# Replacements in a nanobody against an archaeal TRAM domain

The target is a TRAM domain-containing protein from Archaea: MAKSNKFTVVSEQNDHDHAAVRAHPRNETYHIVDYADGTARERVADLPAGSVVQMELSRAGRRSNVWRAESVRVAETDGGVELDG

The starting nanobody, numbered sequentially along its chain, is: EVQLVESGGGLVQPGGSLTLSCAASGFTVSDEYMAWYRQAPGKKRELVAGITSSGSISYMDSVKGRFTISRDNAKNSVYLQMNSLRAEDTAVYYCATVTVTRGPLNYVWGQGTLVTVSS

The predicted pose of the binder on its target:
């Protein structure tokens, strides 16, 4: 089952490609350990803590609360992204 | 006690094949996210392939079509079939699982198995 929502990045992607995000509005924390493709992985890698992003997540473990990022939307919309030279 | 033991690494020529094995103990592989990582000298450890508890699979872009991750629940093991090997695939390969404790992720790694691709 996938969850599609706005999330706030709590912990930036680490050296093992893992990140943590918090869902809105319920404040549930999701641990991202896998990515559907390289695009999703790199988009999460570019997100600093505090970023708000749209994501689709699915469960990666049955016993463990770990998730796979199926898609990540980091457009110039909500979240304050600005393009600088 | 959770343990992962890799095997199957070795020296192989470009274009060759190897099968890596990861035997797990202390937990059931089908309950967890299982992954293969690799680390080449001077490079960051990178996620190569993953298999979720439901069986969804992912690969890093450079290995798609050449590597296949699989799981054998009867043997409580995960495998990485590596075909069409290239020099860039030379690395120590690690089997891993990740669980969540009360805060940080809890990584379990094997000791690694060396794959060397050289003509």

All structures and binding effects here are predicted by computer, and none has been measured.

## S30E + Y33N

Q: In the binder's CDR1 loop, the S30 backbone hydrogen-bonds to target R62, while Y33 lies against target V33, D34 and A60 and hydrogen-bonds to D34. What do glutamate at 30 and asparagine at 33 do?

A: Predicted binding is greatly reduced, and the mutant cannot be placed reliably on the target. Losing the aromatic ring is a plausible cause, though either replacement could contribute. The starting design remains the parent.

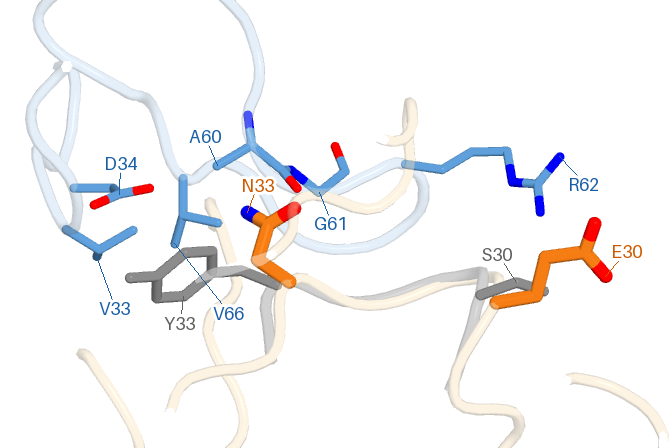
Y33N + S30E on the parent's pose near target V33, D34, A60 and R62, with old side chains gray, new ones orange and target residues blue. Dashes in these pictures mark polar contacts in a single prediction; only those that persist from model to model count as bonds in the text.

## E32S + T99L

Q: Binder E32 in CDR1 hydrogen-bonds to target S64, which T99 in CDR3 only grazes. How do serine at 32 and leucine at 99 fare?

A: The mutant is predicted to bind worse. S32 merely brushes target A60 and G61, and L99 finds no lasting partner. Serine may be too short to reach target S64.

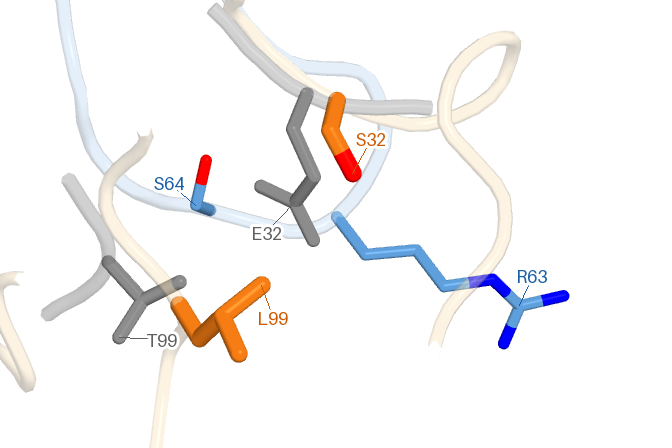
E32S + T99L beside target R63 and S64.

## P104N

Q: Binder P104 in CDR3 has no persistent contact with the target. Does exchanging its rigid ring for asparagine matter?

A: Predicted binding is essentially unchanged, and the parent stays. N104 does not engage the target either, which probably explains the tolerance.

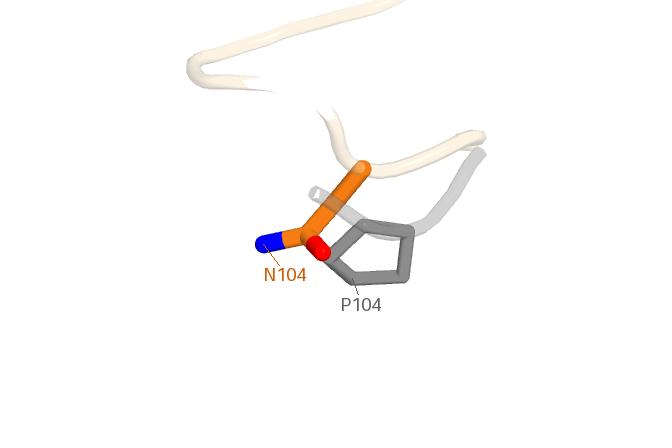
P104N, with no target residue near enough to draw.

## D31N + G50L

Q: Binder D31 in CDR1 pairs its backbone with those of target R62 and R63 and forms a salt bridge with R62. G50 in CDR2 just reaches target D34. What follows from asparagine at 31 and leucine at 50?

A: Predicted binding falls sharply, and no dependable arrangement emerges. Asparagine removes the charge facing the target's arginines, and leucine may crowd target D34. The two effects cannot be separated here.

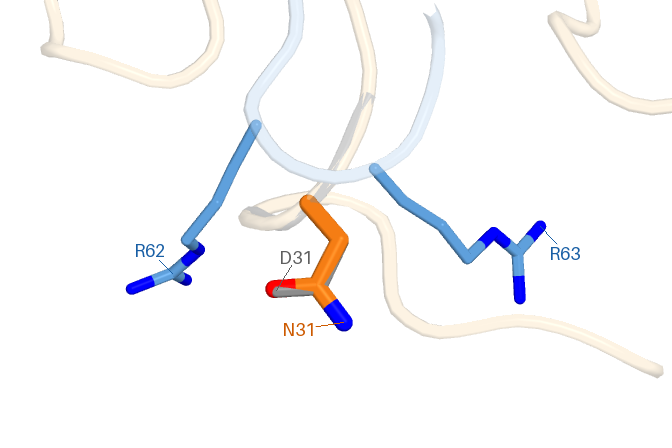
D31N on the parent's pose, beside target R62 and R63.

## I57T

Q: Binder I57 in CDR2 hydrogen-bonds through its backbone to target R68. What does the smaller, polar threonine change?

A: Predicted binding is about the same, so the parent is kept. T57 only skims target R68, but binder S56 gains a hydrogen bond to it, perhaps compensating.

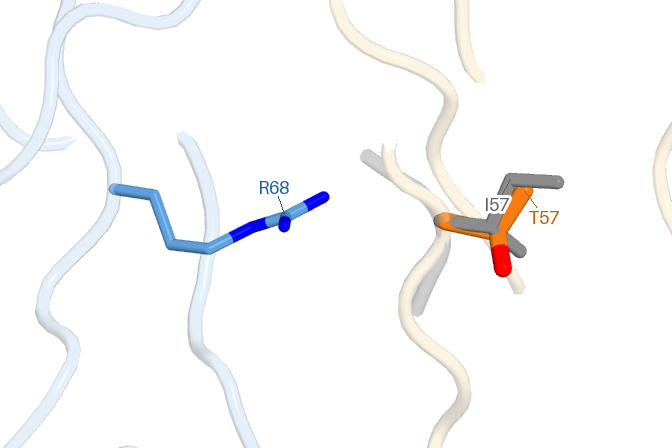
I57T beside target R68.

## T99V + L105A

Q: In the binder's CDR3, T99 grazes target S64 and L105 rests against target H31. What happens with valine at 99 and alanine at 105?

A: Predicted binding is improved, and this mutant becomes the parent. Both positions keep their partners. Binder K44 now meets target D15, and S56 takes over from I57 in bonding to target R68, while binder Y37 and Y107 lose hydrogen bonds to target H18. These mixed shifts do not clearly explain the gain or assign it to either replacement.

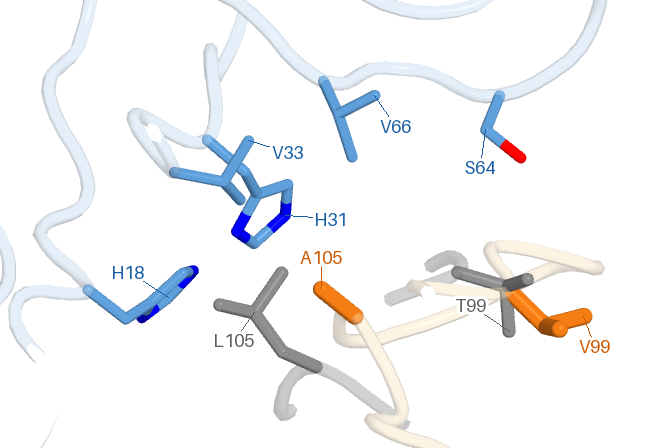
L105A + T99V among target H18, H31, V33, S64 and V66.

## Y33F + S53T

Q: Binder Y33 hydrogen-bonds to target D34, and the S53 side chain in CDR2 bonds to the target backbone at A60 and R62. What if they become phenylalanine and threonine?

A: Predicted binding is roughly unchanged, and neither replacement is kept. Those bonds disappear, but F33 still covers target V33, D34 and A60, and T53 keeps the backbone pairing with target A60. Packing and backbone pairing may matter more here than the side-chain bonds.

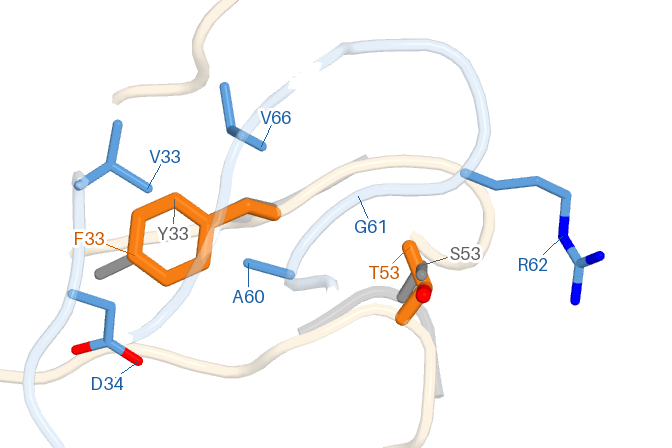
Y33F + S53T near target V33, D34, A60, G61 and R62.

## V100T + A105L

Q: In the binder's CDR3, V100 contacts target N65 and A105 contacts target H31. How does threonine at 100 fare with leucine restored at 105?

A: This mutant is predicted to bind worse. T100 lies against target S64, and L105 reaches target V66 as well as H31, while binder V98 and Y107 lose their packing against target V33 and H16, respectively. Added polarity at 100 or bulk at 105 may unsettle the loop.

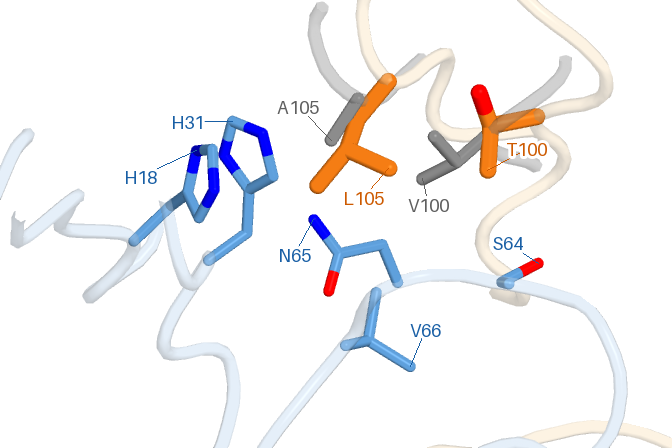
A105L + V100T near target H31, S64, N65 and V66.

## Y33W

Q: Binder Y33 sits over target V33, D34 and A60, with a hydrogen bond to D34. What does tryptophan do there?

A: Predicted binding is greatly improved, and W33 joins V99 and A105 in the new parent. Tryptophan keeps the same partners and the hydrogen bond, while binder V100 shifts from target N65 to R63. The broader indole probably fills this patch more fully, covering valine and alanine while offering its NH to aspartate. As the only replacement, it earns the credit.

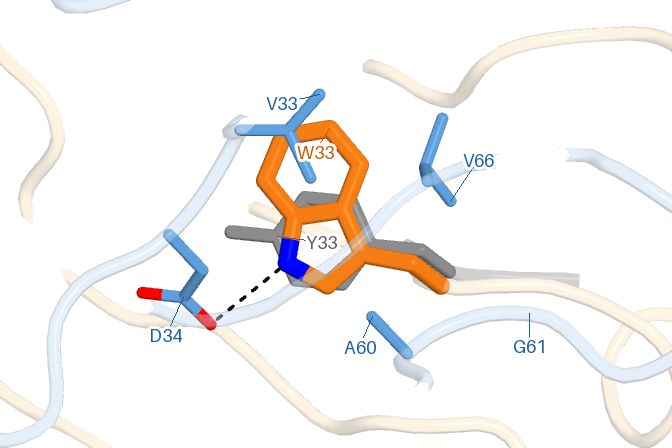
Y33W against target V33, D34, A60, G61 and V66.

## S58W + V100Q

Q: Binder S58 in CDR2 hydrogen-bonds to target D34 and the backbone of target Y35, and V100 nestles against target R63 and S64. What comes of tryptophan at 58 and glutamine at 100?

A: The mutant is predicted to bind far worse, and its position on the target is uncertain. Tryptophan may be too large for serine's polar site, although glutamine could also disturb CDR3.

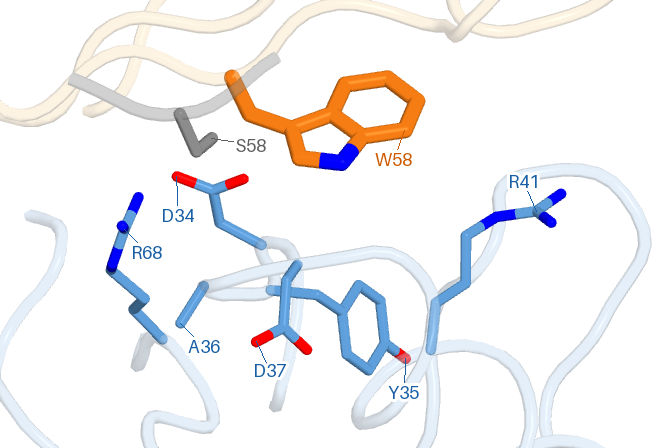
S58W near target D34, Y35, D37, R41 and R68.

## E32D + W33Y

Q: Binder E32 bonds to target S64, and W33 covers target V33, D34 and A60. What if the acid is shortened to aspartate and tyrosine returns?

A: Predicted binding is greatly reduced. D32 trades the bond to target S64 for a salt bridge with target R63, and Y33 keeps tryptophan's partners. Undoing Y33W probably explains much of the loss, and the new salt bridge does not rescue it.

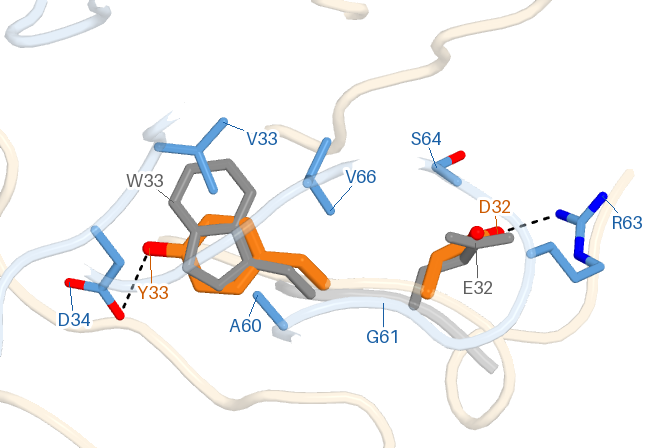
W33Y + E32D near target V33, D34, A60, R63 and S64.

## G50Q + S58Y

Q: Binder G50 lightly contacts target D34 and R68, and S58 bonds to target D34 and Y35. How do glutamine at 50 and tyrosine at 58 fare?

A: Predicted binding drops steeply, with no trustworthy model of the complex. Both replacements add bulk near target D34, where there may be little room.

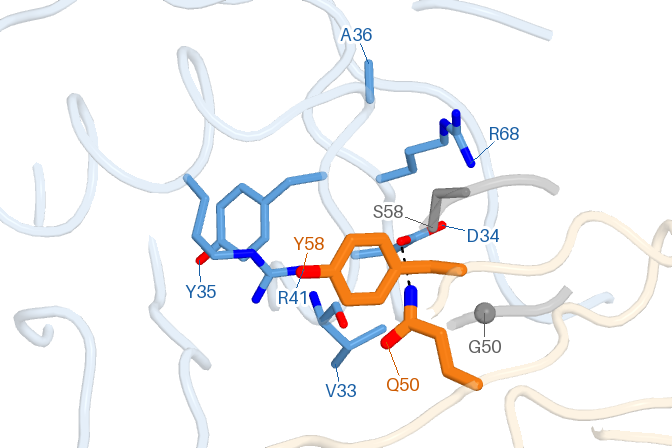
S58Y + G50Q around target D34, Y35, R41 and R68.

## I57K + V98L

Q: Binder I57 now only brushes target R68, and V98 in CDR3 leans on target V66. What do lysine at 57 and leucine at 98 bring?

A: The mutant is predicted to bind far worse. L98 adds contact with target V33 and a backbone hydrogen bond to target S64, but binder V100 and A105 lose target R63 and H31, respectively. Leucine may displace CDR3, or K57, still near target R68, may be repelled by its like charge.

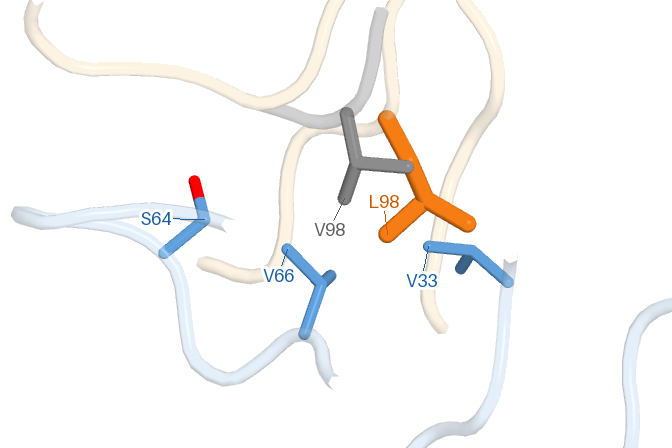
V98L beside target V33, S64 and V66.

## G50E

Q: Binder G50 has no side chain and lies just within reach of target D34 and R68. What does glutamate alone do?

A: Predicted binding is greatly reduced, and no convincing complex forms. This isolates position 50: glutamate probably crowds the interface and brings a negative charge too close to target D34. Crowding would also fit the mutants carrying leucine or glutamine here.

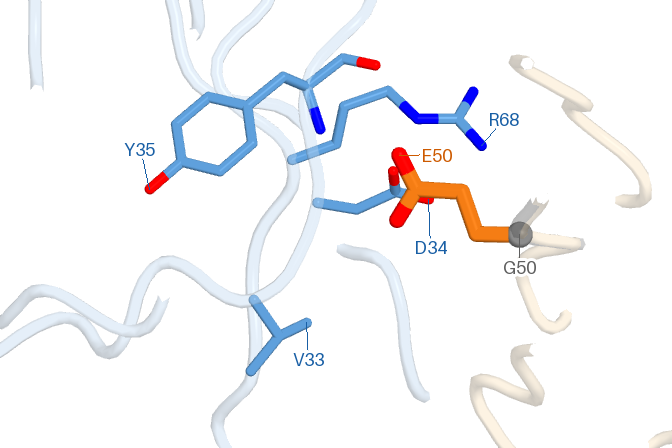
G50E on the parent's pose, near target V33, D34, Y35 and R68.

## T52S + S53G

Q: In the binder's CDR2, T52 touches target A60, and S53 lies along target A60, G61 and R62, bonding to that loop's backbone. What if they shrink to serine and glycine?

A: Predicted binding stays about level, and the parent is retained. S52 still touches target A60, and G53 keeps the backbone pairing with it, although serine's other contacts vanish and binder D31 loses its salt bridge with target R62. As with S53T, the backbone seems to be what matters at 53.

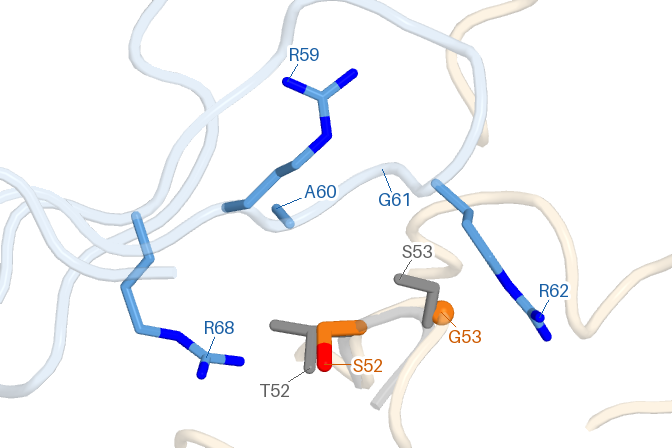
S53G + T52S beside target R59, A60, G61 and R62.

## W33I + S58H

Q: Binder W33 and S58 both hydrogen-bond to target D34. What results from isoleucine at 33 and histidine at 58?

A: Predicted binding is much reduced. I33 still touches target V33, D34 and A60, and H58 meets target Y35 and D37, but neither hydrogen-bonds to D34. Binder D31 and E32 also lose their bonds to target R63 and S64. Losing the indole may loosen CDR1, though histidine could share the blame.

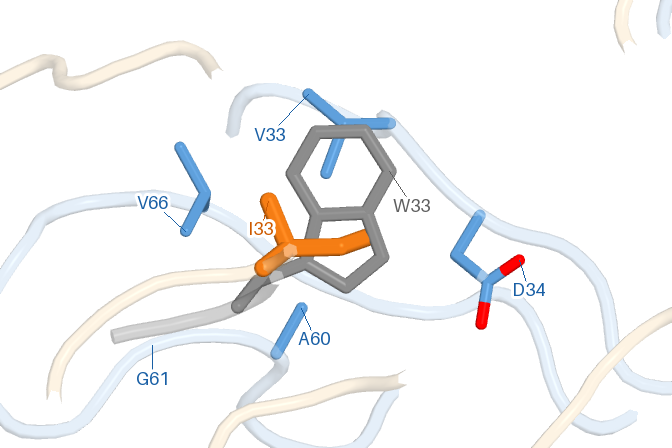
W33I against target V33, D34, A60, G61 and V66.

## T52V

Q: Binder T52 rests against target A60. What happens when valine puts a methyl group in place of its hydroxyl?

A: Predicted binding is practically unchanged, so T52 stays. V52 keeps the contact with target A60, although binder D31 loses its hold on target R63. Together with T52S, this suggests that a small side chain suffices, with or without a hydroxyl.

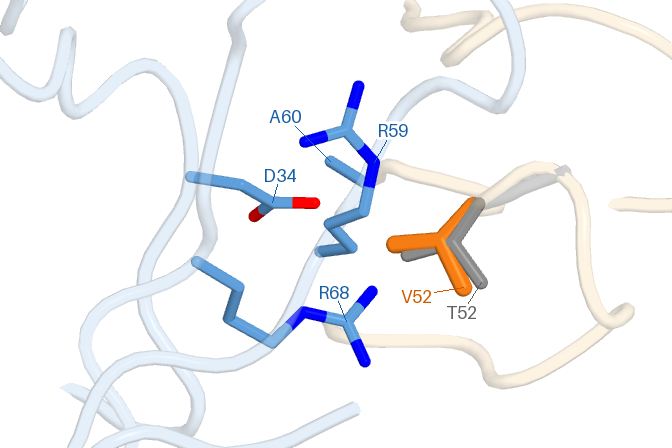
T52V near target D34, R59, A60 and R68.

## W33Y + Y107F

Q: Binder W33 covers target V33, D34 and A60. Y107 in CDR3 lies against target H16, H18 and V33 and hydrogen-bonds to H18. How do tyrosine at 33 and phenylalanine at 107 compare?

A: The mutant is predicted to bind far worse. Y33 keeps the same partners, while F107 loses the bond to target H18 and the contact with target H16. Giving up tryptophan could account for the drop, so the worth of the hydroxyl at 107 remains unclear.

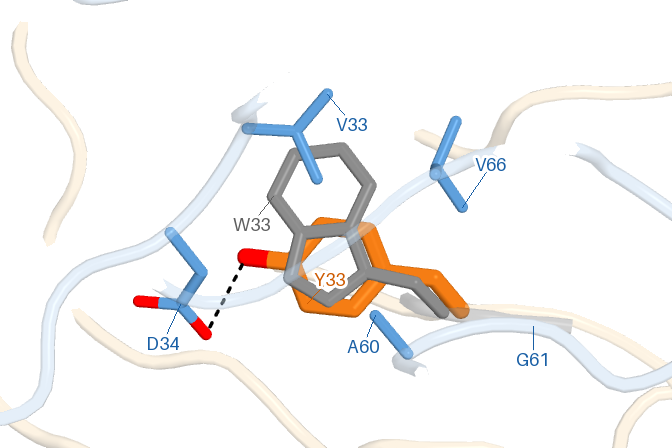
W33Y against target V33, D34, A60, G61 and V66.

## What this target wants from a binder

The best design carries Y33W + T99V + L105A and is predicted to bind far better than the start, with a confidently modelled interface: EVQLVESGGGLVQPGGSLTLSCAASGFTVSDEWMAWYRQAPGKKRELVAGITSSGSISYMDSVKGRFTISRDNAKNSVYLQMNSLRAEDTAVYYCATVVVTRGPANYVWGQGTLVTVSS

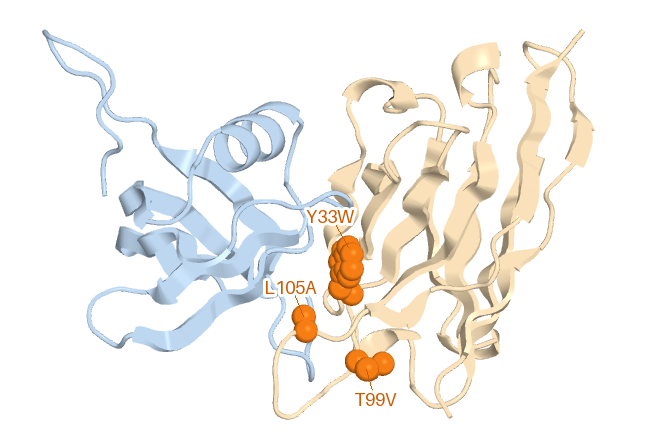
The final complex, with the target pale blue, the binder pale orange and Y33W + T99V + L105A as orange spheres.

The predictions most clearly favor tryptophan at binder position 33, covering target V33 and A60 and bonding to target D34. They also favor small residues nearby: glycine at 50 and, less certainly, serine at 58. Every mutant that enlarges either is predicted to bind far worse, though only G50E is tested alone.

Along the target loop from A60 to S64, the favored binder pairs its backbone through D31 and S53 and reaches target S64 with E32. Binder positions 52 and 53 accept other small residues, and I57T and P104N are tolerated.

In CDR3, the predictions favor compact, nonpolar V98, V99, V100 and A105, although that evidence comes from paired replacements. Binder Y37, Y107 and W109 gather their aromatic rings around target H16, with Y107 also bonding to target H18, but their separate contributions are untested.

Above all, the predictions favor designs that avoid shrinking W33 or bringing bulk or negative charge close to target D34.